Designing a minibinder for a Nitrospirota nucleotidyltransferase domain

How does one small protein cover a surface that is greasy in one place and charged in the next? The target, a nucleotidyltransferase domain-containing protein from Nitrospirota, presents a helix bearing hydrophobic side chains beside polar, acidic loops. We compare variants of a 94-residue minibinder against it. All structures and outcomes here come from computation, not from measurement.

Target sequence: MQITKIDLRKYKKYWKEEALRSEVKKEKLRKDALKTAERLKDILIKNFSVKKIVIFGSVLQKGDFDENSDIDLAVEGLPKNAFFTALARLIMESPFEVDLKPIEDTSDLLRKRISQGKILYEKRNDS

Starting binder, our first running best: MTEKESKFKILGTLVFYLAVVLKKYRRLIANKENYTPKIIEKSKKRLEEAAKITRKYVMENRDIYNEMPGTKGFLQYLMKELAKIPDVKYEPIN

1. Problem: The binder's Arg46 rests against target Ile91, hydrogen-bonds to the Val98 backbone and forms a salt bridge with Asp99. Is aspartate in place of Arg46 bad news for binding? Solution: Yes, predicted binding is worse, and the starting design stays. The mutant has no reliable pose, plausibly because its short, negative side chain faces an acidic patch.

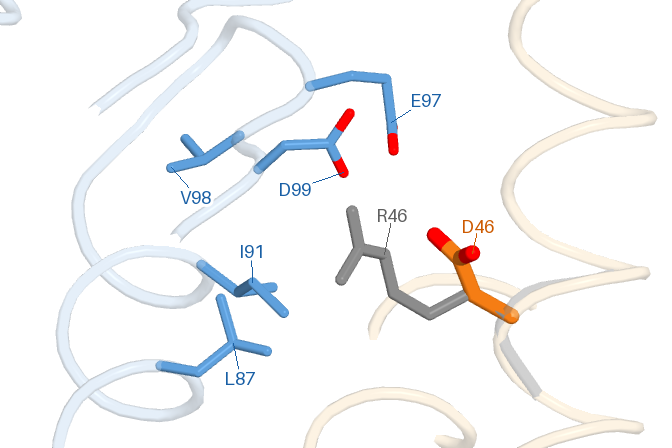
Aspartate (orange) in place of Arg46 (gray), overlaid on the earlier pose, with target Ile91, Val98 and Asp99 in blue. Throughout, dashed lines are the polar contacts of just the one model drawn; the description keeps to bonds found in a majority of the models.

2. Problem: Binder Ile10 grazes target Asn81, while binder Ile39 lies against target Asn68 and Glu97. Predict the consequence of methionine in place of Ile10 and glutamine in place of Ile39. Solution: Much stronger engagement is predicted, making this the running best. Met10 packs against target Lys80 and Asn81, and Gln39 hydrogen-bonds to the target's Glu67 backbone. New hydrogen bonds also join binder Ser6 to target Asn81, binder Lys24 to the target's Ile91 backbone, and binder Thr13 to the target's Thr85 backbone, replacing its packing there. Methionine's reach and glutamine's amide may both help, but neither can be credited separately.

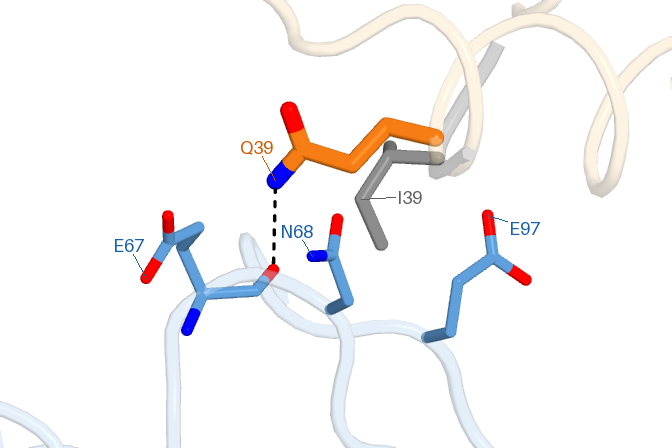
Glutamine in place of Ile39, with target Glu67, Asn68 and Glu97.

3. Problem: Binder Lys9 leans on target Asn81, and binder Val20 nestles among target Ala88, Ile91 and Met92. Will a mutant with asparagine in place of Lys9 and tyrosine in place of Val20 bind worse? Solution: Yes, far worse in the prediction, so neither mutation is kept. No convincing complex emerges. Tyrosine may crowd the target helix, though the asparagine could also contribute.

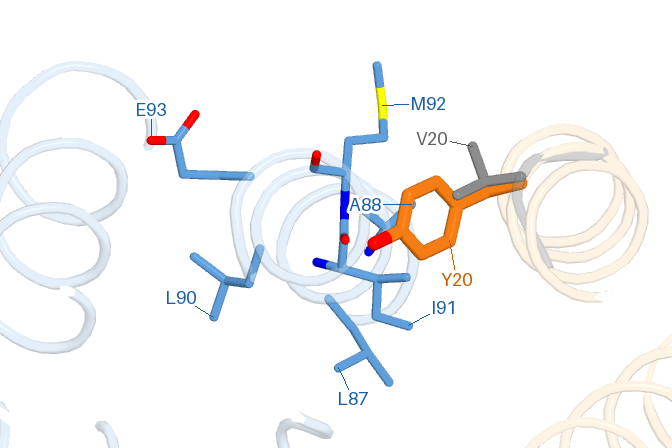
Tyrosine in place of Val20, overlaid on the earlier pose near target Ala88, Ile91 and Met92.

4. Problem: Binder Val20, on the first helix, still meets target Ala88, Ile91 and Met92. Is binding preserved, improved or reduced with tryptophan in place of Val20? Solution: Predicted binding is greatly reduced, and valine stays. The binder cannot be placed with confidence. Tryptophan is also hydrophobic, so its bulk is the likely trouble.

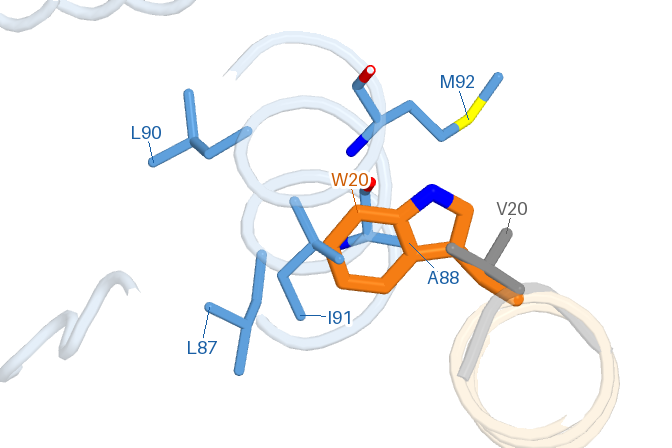
Tryptophan in place of Val20, overlaid on the earlier pose near target Ala88, Ile91 and Met92.

5. Problem: Lys38, on the binder's second helix, lies against target Asn68. Is isoleucine in place of Lys38 bad news? Solution: No, it is good news for predicted binding, and this mutant becomes the running best. Ile38 touches the same residue, so the contacts do not explain the gain. A less flexible, nonpolar side chain may simply sit better there.

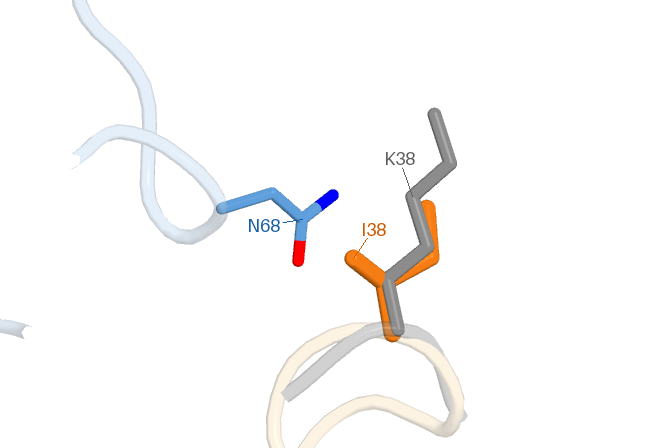
Isoleucine in place of Lys38, beside target Asn68.

6. Problem: In the binder's loops, Met1 brushes target Asn81 and Thr36 hydrogen-bonds to target Asn68. Predict the effect of histidine in place of Met1 and glutamine in place of Thr36. Solution: Expect much weaker engagement, and the running best stands. No dependable pose results. Glutamine may be too long to reproduce threonine's hydrogen bond, but the paired mutations leave the cause open.

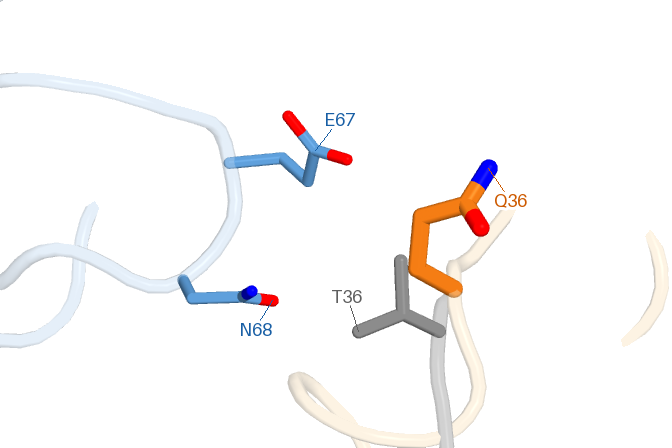
Glutamine in place of Thr36, with target Glu67 and Asn68.

7. Problem: Binder Ile38 now packs against target Asn68. Will the mutant with histidine in place of Ile38 bind worse? Solution: Yes, it is predicted to bind worse, so isoleucine remains. His38 still meets target Asn68, leaving little local explanation, but binder Lys24 loses its hydrogen bond to the target's Ser94 backbone. The ring may shift how the binder sits.

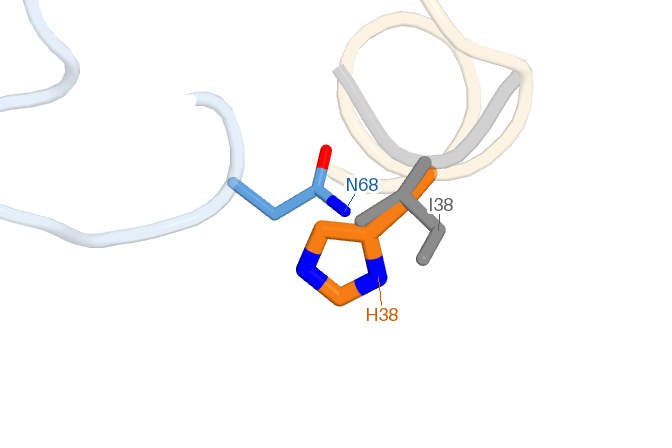
Histidine in place of Ile38, beside target Asn68.

8. Problem: Binder Lys9 contacts target Asn81, while binder Val21 only skims target Ile91. Is binding preserved, improved or reduced with threonine in place of Lys9 and tyrosine in place of Val21? Solution: Computed binding is sharply reduced, and both mutations are dropped. Without a trustworthy pose, lost reach at position 9 and added bulk at 21 are both possible causes.

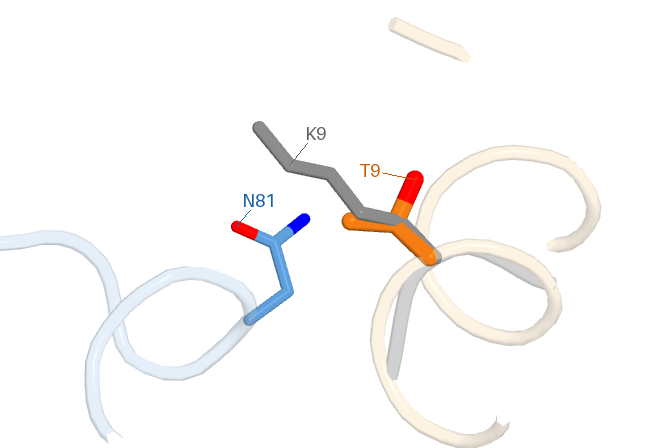
Threonine in place of Lys9, overlaid on the earlier pose beside target Asn81.

9. Problem: Lys42, on the binder's second helix, hydrogen-bonds to the target's Asn68 backbone and forms a salt bridge with Asp70. Is histidine in place of Lys42 bad news? Solution: Yes, very bad news for predicted binding, and lysine stays. The mutant's placement is uncertain. Histidine is shorter and mostly neutral, so it probably cannot sustain the salt bridge.

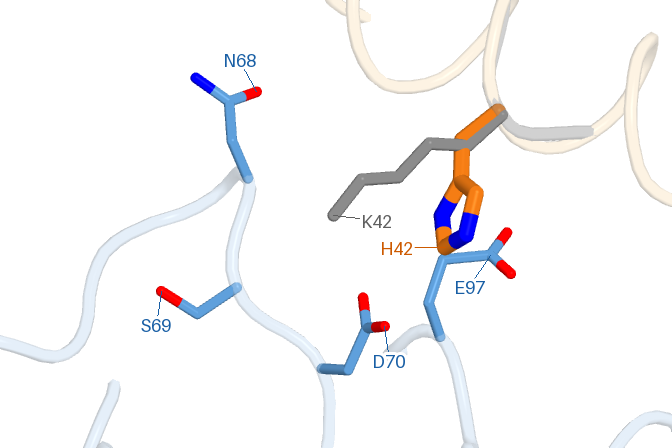
Histidine in place of Lys42, overlaid on the earlier pose near target Asn68 and Asp70.

10. Problem: Start again from binder Lys42, linked to target Asn68 and Asp70. Predict the consequence of glutamate in place of Lys42. Solution: Far weaker engagement is expected, so the mutant is set aside. No credible pose is found. Reversing the charge likely turns attraction to target Asp70 into repulsion, and a carboxylate cannot donate a hydrogen bond.

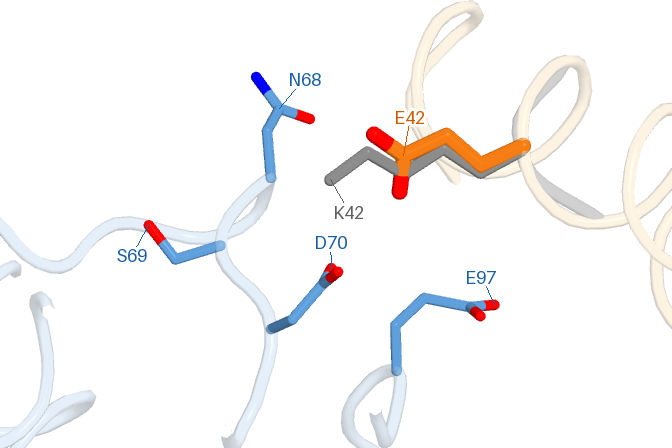
Glutamate in place of Lys42, overlaid on the earlier pose near target Asn68 and Asp70.

11. Problem: Binder Lys42 still bridges the target's Asn68 backbone and Asp70. Will the mutant with arginine in place of Lys42 bind worse? Solution: Yes, modelled binding is worse, and lysine is retained. Arg42 keeps the hydrogen bond and salt bridge, which may be why it suffers less than histidine or glutamate. The contacts leave the loss unexplained, though arginine's broader tip may fit less comfortably.

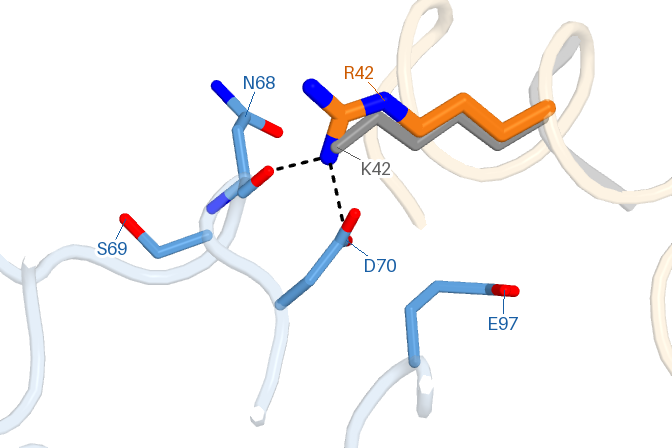
Arginine in place of Lys42, with target Asn68 and Asp70.

12. Problem: Binder Gln39 hydrogen-bonds to the target's Glu67 backbone. Is binding preserved, improved or reduced with phenylalanine in place of Gln39? Solution: It is greatly reduced in the prediction, so glutamine stays. Phe39 instead lies against target Glu97. Binder Thr36 gains contact with target Glu67, while binder Met10 leaves target Lys80. The new packing apparently cannot replace a hydrogen bond to this loop.

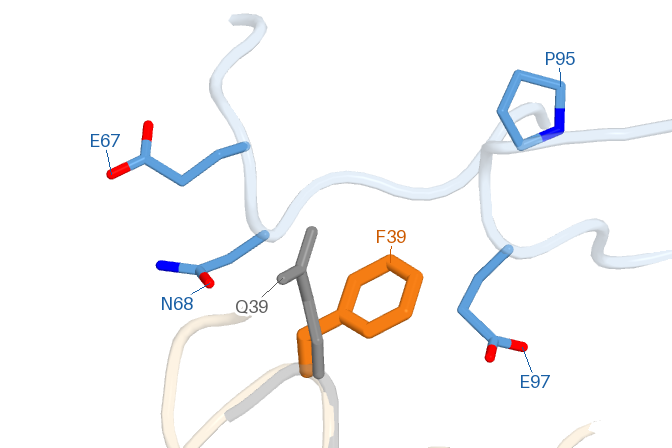
Phenylalanine in place of Gln39, with target Glu67, Asn68 and Glu97.

13. Problem: Binder Thr13 touches target Asn81 and hydrogen-bonds to the backbone and side chain of Thr85, while binder Val21 grazes target Ile91. Is arginine in place of Thr13, with methionine in place of Val21, bad news? Solution: Yes, predicted binding is far worse, and neither is kept. No pose is reliable. Arginine may be too large so near the target helix, although methionine could share the blame.

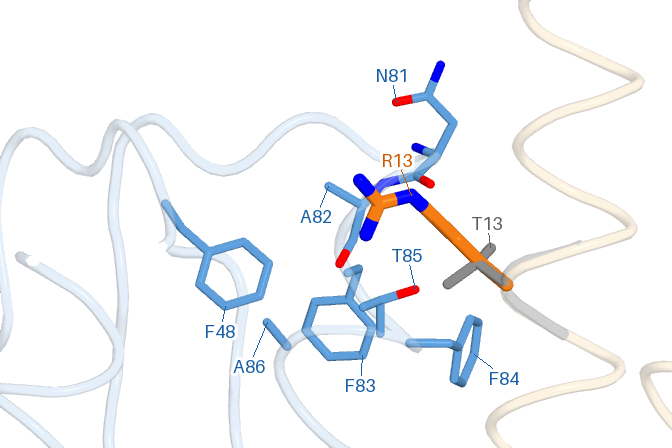
Arginine in place of Thr13, overlaid on the earlier pose near target Asn81, Phe84 and Thr85.

14. Problem: Leu14, on the binder's first helix, packs against target Phe84. Predict the consequence of lysine in place of Leu14. Solution: Weaker engagement is predicted, and leucine remains. Lys14 hardly meets the ring, suggesting that a charged, flexible chain covers this hydrophobic surface poorly.

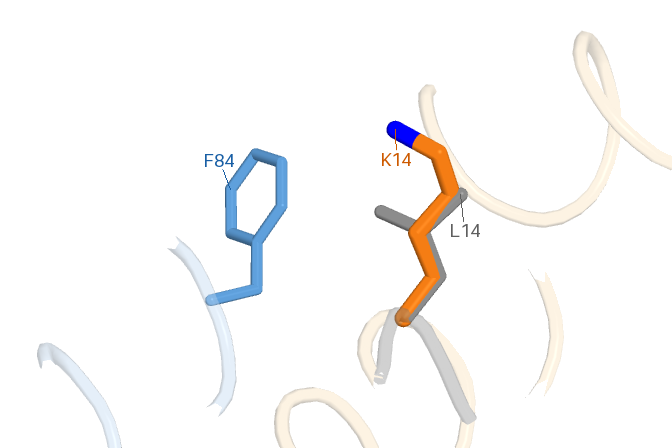
Lysine in place of Leu14, beside target Phe84.

15. Problem: Binder Thr13 rests on target Asn81 and hydrogen-bonds to target Thr85. Will the mutant with serine in place of Thr13 bind worse? Solution: No, it is predicted to bind better and becomes the running best. Ser13 keeps the bonds to the backbone and side chain of target Thr85 but no longer packs against Asn81. The hydroxyl seems to be what matters, and losing the methyl may ease the fit.

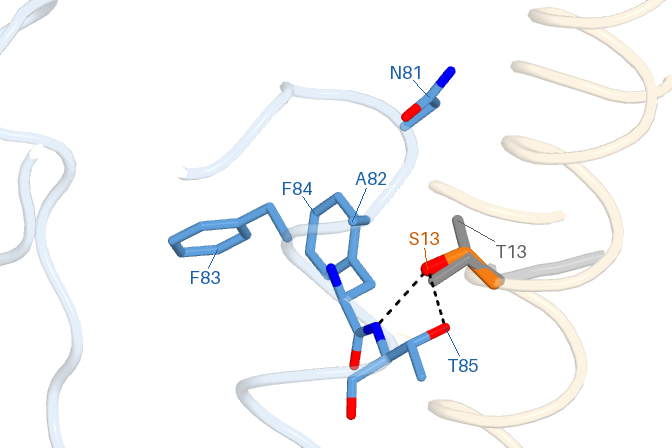
Serine in place of Thr13, with target Asn81 and Thr85.

16. Problem: Ser6, early in the binder's first helix, hydrogen-bonds to target Asn81. Is binding preserved, improved or reduced with glutamine in place of Ser6? Solution: Predicted binding is roughly preserved, and the running best keeps serine. Gln6 only brushes target Asn81, while binder Lys42 gains contact with target Glu97. The lost bond may be minor, or offset by that contact.

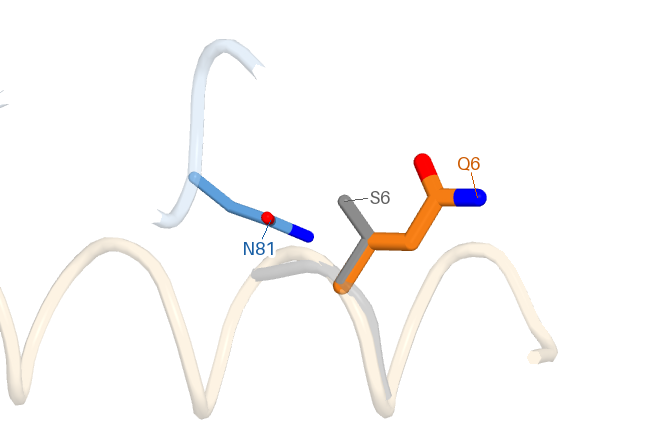
Glutamine in place of Ser6, beside target Asn81.

17. Problem: Binder Ser13 hydrogen-bonds to the backbone and side chain of target Thr85. Is histidine in place of Ser13 bad news? Solution: Yes, computed binding is far worse, so serine stays. His13 packs against and bonds to target Thr85, but its backbone bond moves to Asn81. Binder Ser6 and Lys9 lose their hold on target Asn81, as does binder Met10 on target Lys80. The ring probably wedges the helices apart.

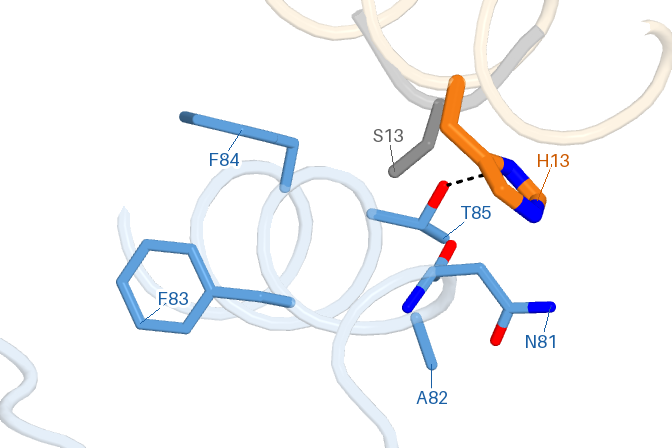
Histidine in place of Ser13, with target Asn81 and Thr85.

The best design overall is mutant 15, with methionine in place of Ile10, serine in place of Thr13, isoleucine in place of Lys38 and glutamine in place of Ile39. Its interface is confidently modelled, and its predicted binding is far better than the starting design's.

Final sequence: MTEKESKFKMLGSLVFYLAVVLKKYRRLIANKENYTPIQIEKSKKRLEEAAKITRKYVMENRDIYNEMPGTKGFLQYLMKELAKIPDVKYEPIN

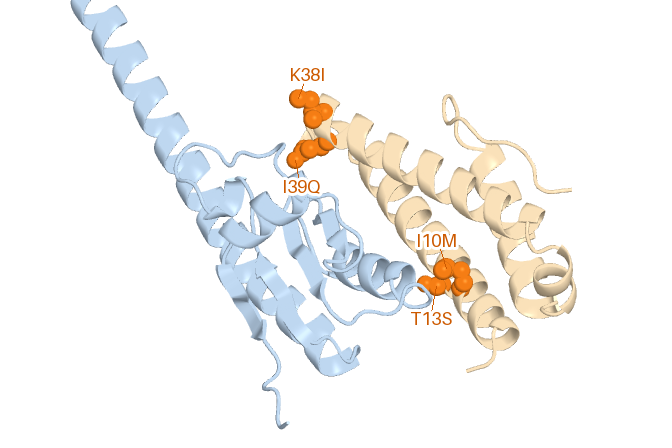
The final complex, with the target pale blue, the binder pale orange and side chains that differ from the start as orange spheres.

What does this target want? Along the binder's first helix, the predictions favor a small hydroxyl at 13 for target Thr85, leucine at 14 for Phe84, and a compact hydrophobic residue at 20 for Ala88, Ile91 and Met92. Binder Phe16, Tyr17 and Lys24 also carry the interface, though no mutant tests them, and Met10 is favored only in combination with Gln39.

Along the second helix, they favor isoleucine at 38 beside target Asn68, glutamine at 39 for the Glu67 backbone, lysine at 42 for Asp70, and arginine at 46, whose final salt bridge is with target Glu97. They disfavor bulky rings at binder positions 13, 20 and 39, histidine at 38 or 42, lysine at 14, and acidic side chains at 42 or 46.